# Reading mutations at a nanobody interface

The target is a PepSY domain-containing protein from Bauldia.

Target sequence: MLLAAGPSGLATTAHAAGCLSASEARAAVQSGQAVPLSRMLKAIRQTAGGEVLPSPQLCDAGGRLVYYVSVLARNGKVTRLTVDAASGSILGY

Starting nanobody (VHH), numbered sequentially along the chain: QLQLVESGGGLVQAGGSMRLSCAASRNIEDLTMGWHRQAPGKQRELVAKIFLSIPKYADSVKGRFTISRDNTKNTVYLQMNSLKVEDTAVYYCAAGPGYDSWDYWGQGTQVTVSS

The predicted pose of the binder on its target:
């Protein structure tokens, strides 16, 4: 199989590690397997107390499809929220 | 309506290989497709699933089994290598409109691994 680009040469790319590309994330939303993240932005800001940063990821985590969303909190730290993609529920902070 | 038909099961010696196929009655490109198995006296368990470019495997089969699909043939495959007696089970093809739910099931195909 294709050798991954990277320092060690044989590692599988991030997409093979269970995250979707941007176009695949759109397909997951269009097929109804993921709720659009745009519908959850208010809840995310309220829960994390900060600004949602660009480039969320849509990935398999433990057999569920989740969004990883980076938030710049009011204390200046960047934190990651995990959101269940099927339901839109915030799972962890 | 979606119909799923498994094939490729049978008897194989431990250490051997086998490929299962699952033919779908319509396009499956945007569905999550999976293989489950049920050994005698055990609960049915997910073996592998695939959605778009991401496969996911049960820990017990990682490195030995590979799920793949051919969307032009509406077919999902399970390549099983280095088979163990513990892999003996009825294998079911399944599909769901959700990533972790399964609405459609095949009839199953028996895989028997002899020592």
């Amino acid at each position: 199989m294709l050798l991954a680009a990277g320092p060690s040469g044989l590692a599988t790319t991030a997409h093979a590690a269970g995250c979707l590309s941007a176009s695949e994330a759109r397909a997951a939303v269009q097929s109804g397997q993921a709720v659009p993240l745009s519908r959850m932005l208010k809840a995310i800001r309220q829960t994390a107390g900060g600004e949602v940063l660009p480039s969320p990821q849509l990935c398999d985590a433990g057999g569920r499809l989740v969004y990883y969303v980076s938030v710049l909190a009011r204390n200046g730290k960047v934190t990651r929220l995990t959101v269940d993609a099927a339901s839109g529920s915030i799972l962890g902070y | 309506q979606l119909q799923l038909v498994e094939s490729g099961g049978g008897l194989v010696q431990a250490g051997g290989s086998m490929r299962l196929s699952c033919a779908a009655s319509r396009n499956i490109e945007d569905l999550t497709m999976g293989w489950h198995r049920q050994a005698p006296g055990k609960q049915r368990e997910l073996v592998a699933k695939i959605f778009l470019s991401i496969p996911k495997y049960a820990d017990s089969v990682k490195g030995r089994f590979t799920i793949s699909r051919d969307n032009t043939k509406n077919t999902v495959y399970l390549q099983m290598n280095s088979l163990k007696v513990e892999d003996t089970a009825v294998y079911y093809c399944a599909a769901g409109p959700g990533y972790d739910s399964w609405d459609y099931w095949g009839q199953g195909t028996q895989v028997t691994v002899s020592s």

All structures and binding changes described here are computational predictions, and none has been checked by measurement.

## 1. Pro97→Lys

Problem: The binder's Pro97, in CDR3, only grazes Gln33 in a target loop. Would ordering Pro97→Lys give a better binder than the starting one?

Solution: Yes, a better binder is predicted, and this candidate becomes the working design. Lys97 hydrogen-bonds to Gln33 through its backbone, so the gain may owe more to lifting proline's backbone constraints than to adding a charge.

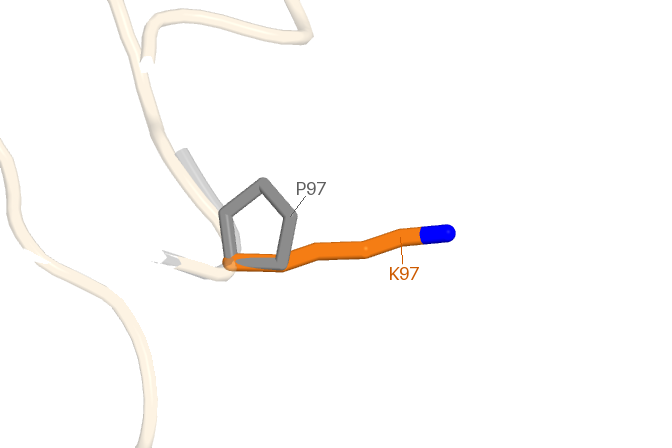
Pro97→Lys, with the old side chain gray and the new one orange; target residues, blue in close-ups, are too distant to appear here. Each close-up shows one of several predicted models, with close polar atoms joined by dashes; the text goes by what most predictions agree on, which may be fewer bonds.

## 2. Leu31→Ile

Problem: Leu31, in the binder's CDR1, makes marginal contact with target Gln33. Characterise the effect of Leu31→Ile on binding.

Solution: Unfavourable: predicted binding suffers, and Leu31 stays. Ile31 meets Gln33 just as lightly, so the contacts do not explain the loss.

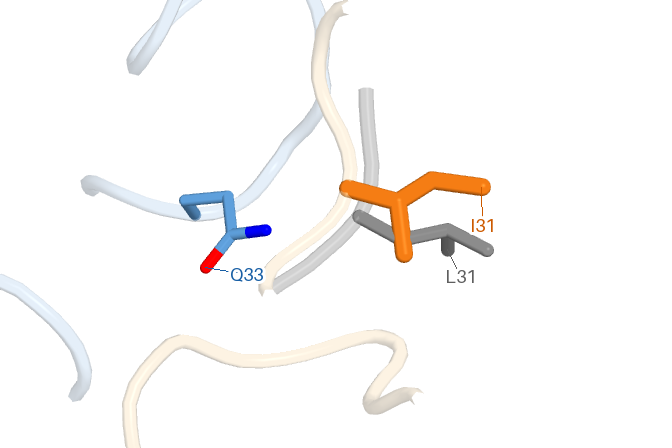
Leu31→Ile beside target Gln33.

## 3. Tyr99→Phe

Problem: The binder's Tyr99, in CDR3, rests against target Asp60, Gly63, Arg64 and Leu65. It hydrogen-bonds to Asp60 and, through its backbone, to target Gln33. Does Tyr99→Phe damage the interface?

Solution: Yes, predicted binding suffers greatly, and Tyr99 is kept. The candidate cannot be placed reliably on the target. Phenylalanine lacks only the hydroxyl, which suggests that this group's bond to Asp60 is an important anchor.

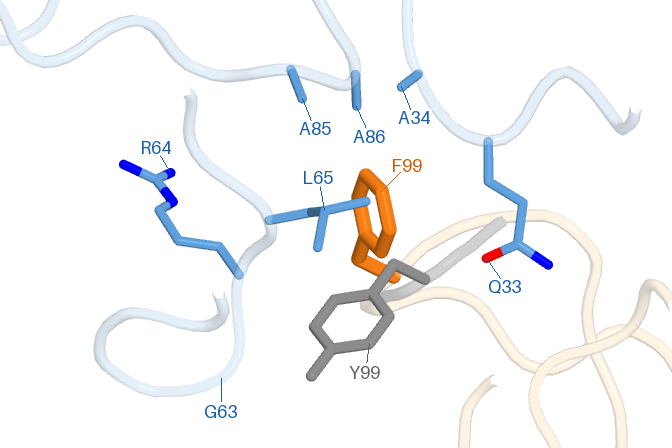
Tyr99→Phe, overlaid on the working design, with target residues including Gln33, Gly63, Arg64 and Leu65.

## 4. Phe51→Ile

Problem: Phe51, in the binder's CDR2, lies against the target's helical Ala28 and nearby Gln33. What would you expect Phe51→Ile to do to binding strength, if anything?

Solution: It is predicted to weaken binding sharply, so Phe51 remains. No dependable bound arrangement emerges. Isoleucine is also hydrophobic, but its shorter, branched shape probably cannot cover the surface that the flat ring does.

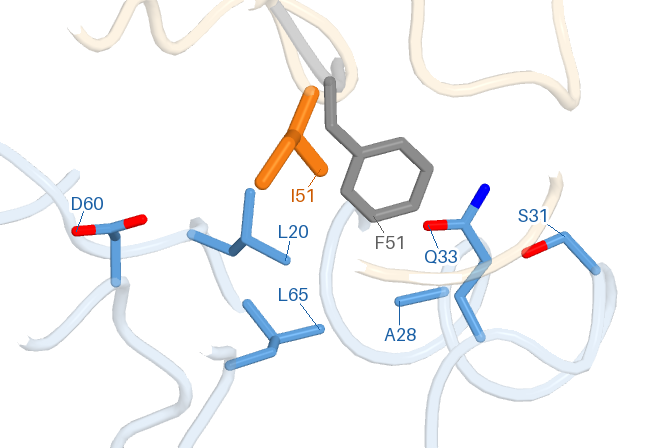
Phe51→Ile, overlaid on the working design, with target residues including Leu20, Ala28, Gln33 and Leu65.

## 5. Phe51→Trp

Problem: Phe51→Trp enlarges the binder's ring against target Ala28 and Gln33. Does this candidate bind less or more avidly than the working design?

Solution: Far less avidly, by prediction, and it is set aside. Its position on the target is uncertain. Taken with the isoleucine result, this suggests that the site selects for size and shape, and that being aromatic is not enough.

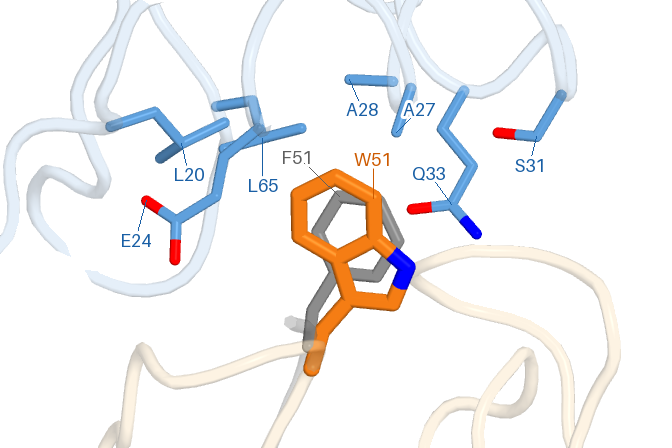
Phe51→Trp among target residues including Glu24, Ala27, Ala28 and Gln33.

## 6. Tyr99→His

Problem: The binder's Tyr99 bonds to target Asp60 and Gln33 while lying along Gly63, Arg64 and Leu65. Is Tyr99→His a neutral change for binding?

Solution: No, it is predicted to be highly detrimental, and tyrosine stays. The modelled complex is too uncertain to read. Histidine offers a ring and hydrogen bonding, but it may be too short to reach Asp60 from the same position.

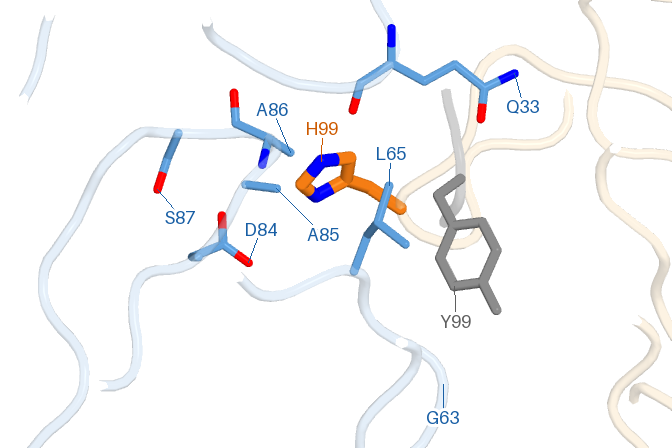
Tyr99→His, overlaid on the working design, with target residues including Gln33, Gly63 and Leu65.

## 7. Lys49→Thr

Problem: Lys49, in the binder's CDR2, leans on Gly63 in a target loop and hydrogen-bonds to its backbone. Would ordering Lys49→Thr give a better binder?

Solution: No, a much worse binder is predicted, and Lys49 is retained. No trustworthy placement is found. Threonine can donate a hydrogen bond, but it probably cannot span the distance that lysine covers to Gly63.

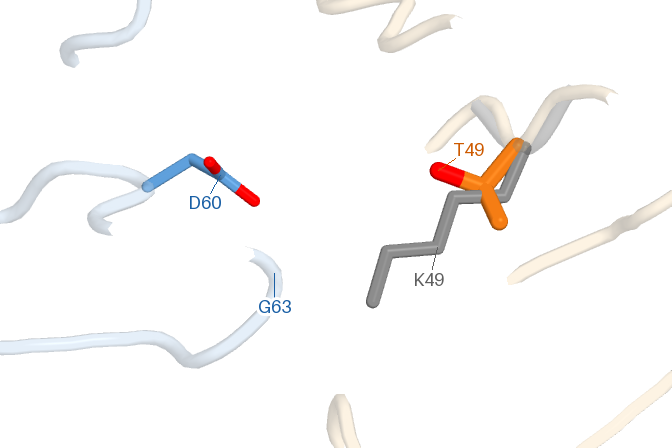
Lys49→Thr, overlaid on the working design, near target Asp60 and Gly63.

## 8. Lys56→Asn

Problem: The binder's Lys56, in CDR2, sits against Asp60 on a target strand and forms a salt bridge with it. Characterise the effect of Lys56→Asn.

Solution: Favourable: predicted binding improves, and Asn56 joins Lys97 in the working design. Asn56 still touches Asp60, with a hydrogen bond replacing the salt bridge, and the binder's Ile54 now contacts Asp60 too. The shorter side chain may allow a closer fit that outweighs the lost charge pair.

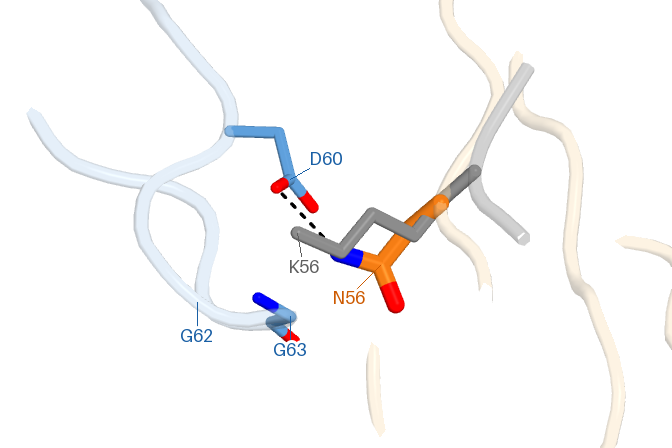
Lys56→Asn with target Asp60, Gly62 and Gly63.

## 9. Ser53→Lys

Problem: Ser53, in the binder's CDR2, hydrogen-bonds through both backbone and side chain to Glu24 on the target helix. Does Ser53→Lys damage the interface?

Solution: Yes, binding is expected to suffer badly, so Ser53 stays. Lys53 lies against Glu24 and forms a salt bridge, but both hydrogen bonds disappear. A flexible charge pair seems a poor substitute for serine's two-point grip.

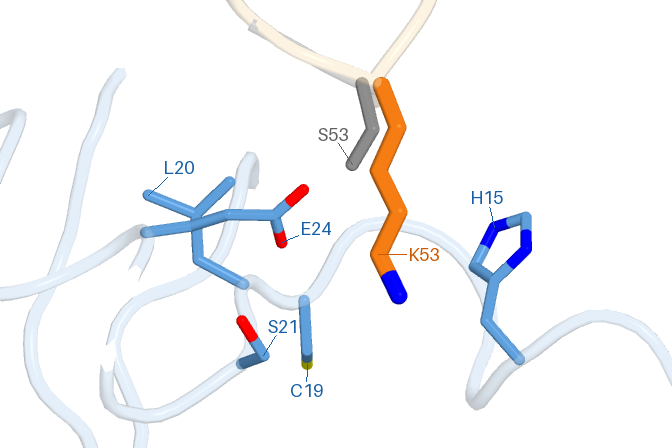
Ser53→Lys with target residues including Leu20, Ser21 and Glu24.

## 10. Gly98→Ala

Problem: The binder's Gly98, in CDR3, just brushes target Gln33. What, if anything, should Gly98→Ala do to binding strength?

Solution: Probably nothing: predicted binding is about the same, and the working design keeps Gly98. Ala98 has similarly faint contact with Gln33, so the added methyl appears to be tolerated without contributing.

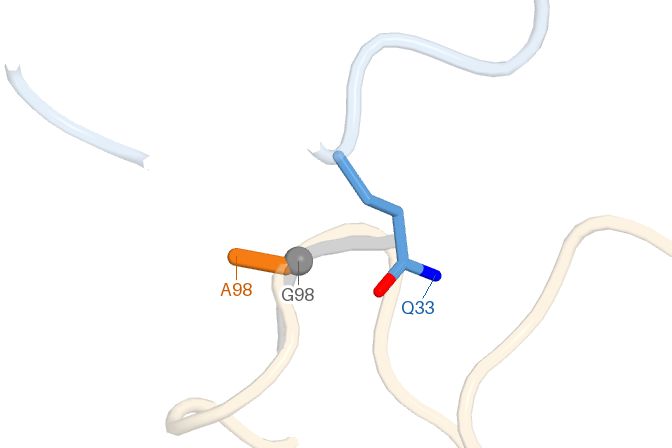
Gly98→Ala beside target Gln33.

## 11. Phe51→Tyr + Gly96→Val

Problem: The binder's Phe51 contacts target Ala28 and Gln33, while its CDR3 residue Gly96 scarcely reaches Gln33. Does Phe51→Tyr + Gly96→Val bind less or more avidly than the working design?

Solution: Much less avidly, according to the prediction, and neither mutation is kept. The bound geometry is unresolved. The new hydroxyl may fit poorly, or valine may crowd the base of CDR3, but this pair cannot separate the two effects.

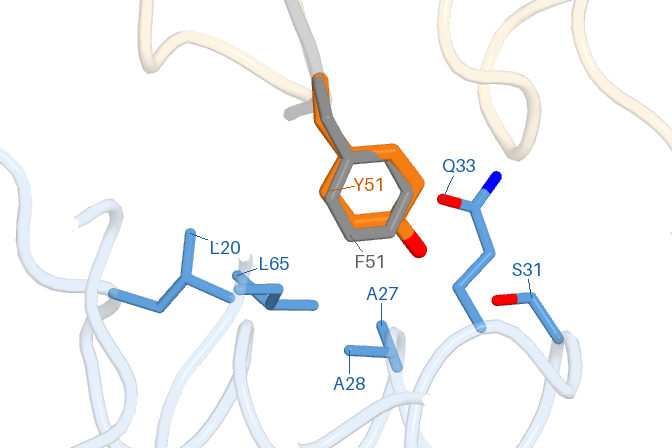
Phe51→Tyr, overlaid on the working design, with target residues including Ala27, Ala28, Ser31 and Gln33.

## 12. Leu31→Ile + Tyr99→Leu

Problem: The binder's Leu31 skims target Gln33, whereas its Tyr99 engages Gln33, Asp60 and the stretch from Gly63 to Leu65. Is Leu31→Ile + Tyr99→Leu neutral for binding?

Solution: No, the computed effect is strongly detrimental, and both mutations are dropped. The candidate has no convincing placement. Ile31 is already unfavourable alone, and losing tyrosine's ring and hydroxyl plausibly adds to the cost.

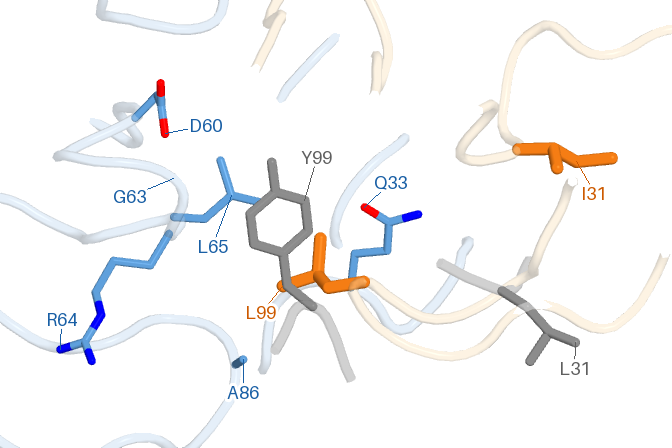
Leu31→Ile + Tyr99→Leu with target residues including Gln33, Asp60, Arg64 and Leu65.

## 13. Tyr99→Arg

Problem: Tyr99→Arg puts a positive charge where the binder's tyrosine hydrogen-bonds to the target's acidic Asp60. Would ordering it give a better binder?

Solution: No, the prediction is a far worse binder, and Tyr99 remains. The complex is too uncertain to establish any salt bridge. Complementary charge apparently cannot replace a rigid ring that covers the target surface while positioning a hydroxyl.

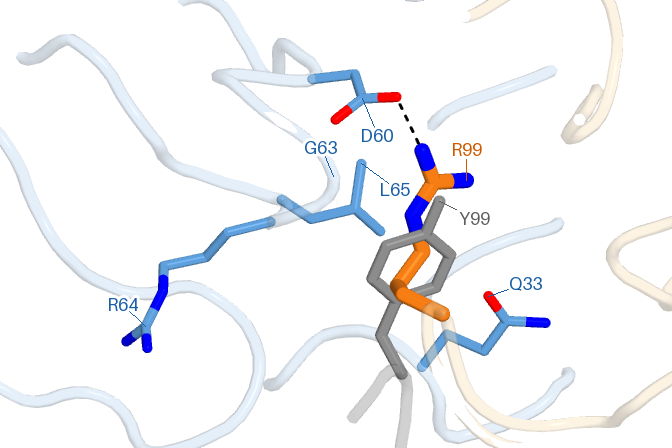
Tyr99→Arg with target Gln33, Asp60, Gly63, Arg64 and Leu65.

## 14. Thr32→Leu

Problem: Thr32, in the binder's CDR1, hydrogen-bonds to target Gln33. Characterise the effect of Thr32→Leu on binding.

Solution: Very unfavourable: modelled binding falls steeply, and Thr32 is kept. Leu32 loses the bond and hardly meets Gln33, while the binder's Asn56 no longer nestles against target Asp60. Replacing a small polar group with a larger nonpolar one may therefore disturb the fit beyond its own site.

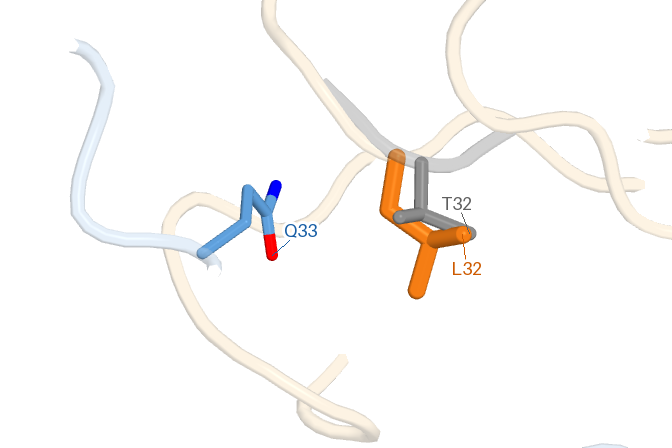
Thr32→Leu beside target Gln33.

## 15. Thr32→Asp + Phe51→Arg

Problem: The binder's Thr32 bonds to target Gln33, and its Phe51 rests on Gln33 and Ala28. Does Thr32→Asp + Phe51→Arg damage the interface?

Solution: Yes, predicted binding suffers severely, and the working design is unchanged. No reliable contacts can be assigned. Burying charges in place of neutral side chains is probably costly, although neither mutation's share is known.

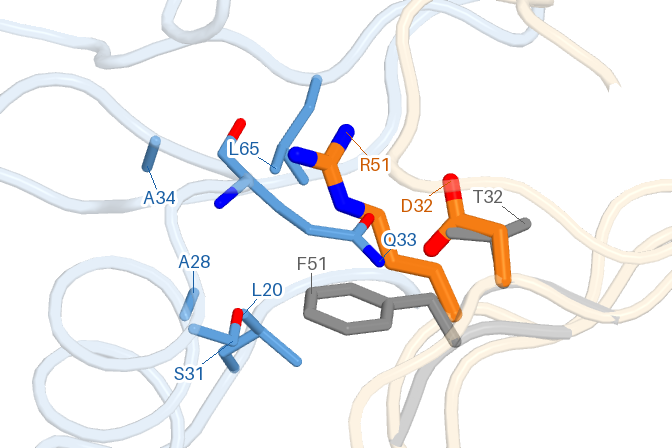
Thr32→Asp + Phe51→Arg, overlaid on the working design, with target residues including Ala28, Ser31 and Gln33.

## 16. Ile54→Val

Problem: Ile54, in the binder's CDR2, covers the target's loop residues Gly18, Cys19 and Leu20, as well as Asp60. What would you expect Ile54→Val to do to binding strength?

Solution: Probably nothing, since the prediction is essentially level, and Ile54 stays. Val54 keeps the loop contacts but no longer reaches Asp60, which suggests that this particular contact adds little on its own.

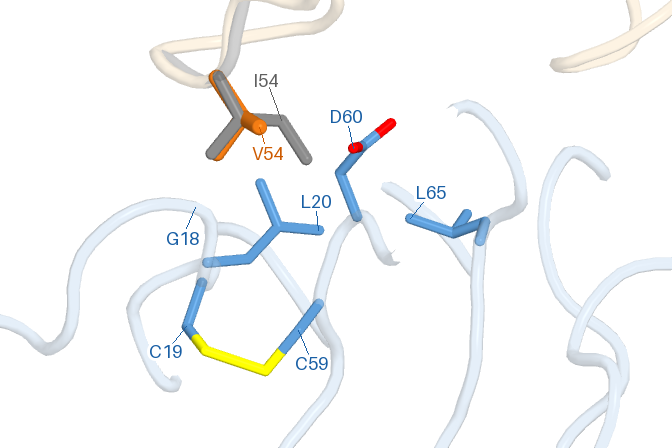
Ile54→Val with target residues including Gly18, Cys19, Leu20 and Asp60.

## 17. Ile54→Leu + Asp100→Asn

Problem: The binder's Ile54 touches target Gly18, Cys19, Leu20 and Asp60, while its CDR3 residue Asp100 only grazes Gly63. Is Ile54→Leu + Asp100→Asn neutral for binding?

Solution: No, it is predicted to be beneficial, and both mutations enter the working design. Leu54 keeps isoleucine's partners, Asn100 hydrogen-bonds to the Gly63 backbone, and the binder's Leu52 gains contact with target Ala27 and Ala28. Asparagine can donate a bond to a backbone carbonyl, which charged aspartate cannot, and leucine may help CDR2 settle against the helix. Neither mutation is tested alone, so the credit belongs to the pair.

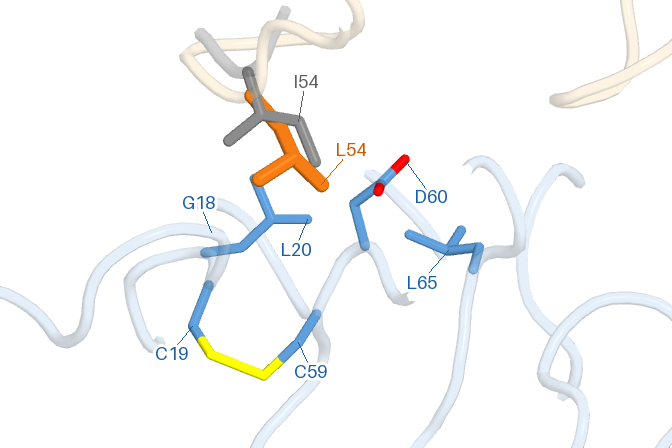
Ile54→Leu with target residues including Gly18, Cys19, Leu20 and Asp60.

## The resulting design

The best candidate carries Ile54→Leu + Lys56→Asn + Pro97→Lys + Asp100→Asn. It is predicted to bind far better than the start, with a confidently modelled interface. The earlier backbone bond from Lys97 is not among its contacts, so that residue's role remains uncertain.

Final sequence: QLQLVESGGGLVQAGGSMRLSCAASRNIEDLTMGWHRQAPGKQRELVAKIFLSLPNYADSVKGRFTISRDNTKNTVYLQMNSLKVEDTAVYYCAAGKGYNSWDYWGQGTQVTVSS

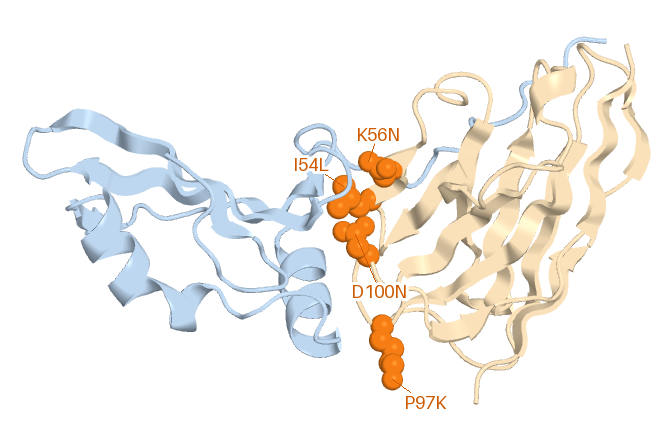
The whole final complex, with the target pale blue, the binder pale orange and side chains that differ from the start as orange spheres.

## What this target wants from a binder

The predictions favour an interface built around the binder's Tyr99 and Phe51. Position 99 appears to need both ring and hydroxyl, to lie along target Gly63 to Leu65 and bond to Asp60. Position 51 suits a plain phenyl ring against target Ala28 and Gln33.

Around these, the predictions favour hydrogen-bonding side chains of suitable reach: small hydroxyls at binder positions 32 and 53 for target Gln33 and Glu24, a long lysine at 49 for the Gly63 backbone, and asparagine at 56 for Asp60. Aliphatic residues at binder positions 52 and 54 cover the region around target Leu20. Position 54 tolerates some variation, with leucine favoured in combination with Asn100. At the binder's margins, leucine is preferred to isoleucine at 31, and lysine to proline at 97.

The predictions argue against replacing either aromatic anchor, even with a close relative, shortening Lys49, or giving up the hydroxyls of Thr32 and Ser53. They also discourage choosing a positive residue merely because a target acid is nearby: at binder positions 53, 56 and 99, a neutral hydrogen-bonding side chain fares better than the positive one compared with it.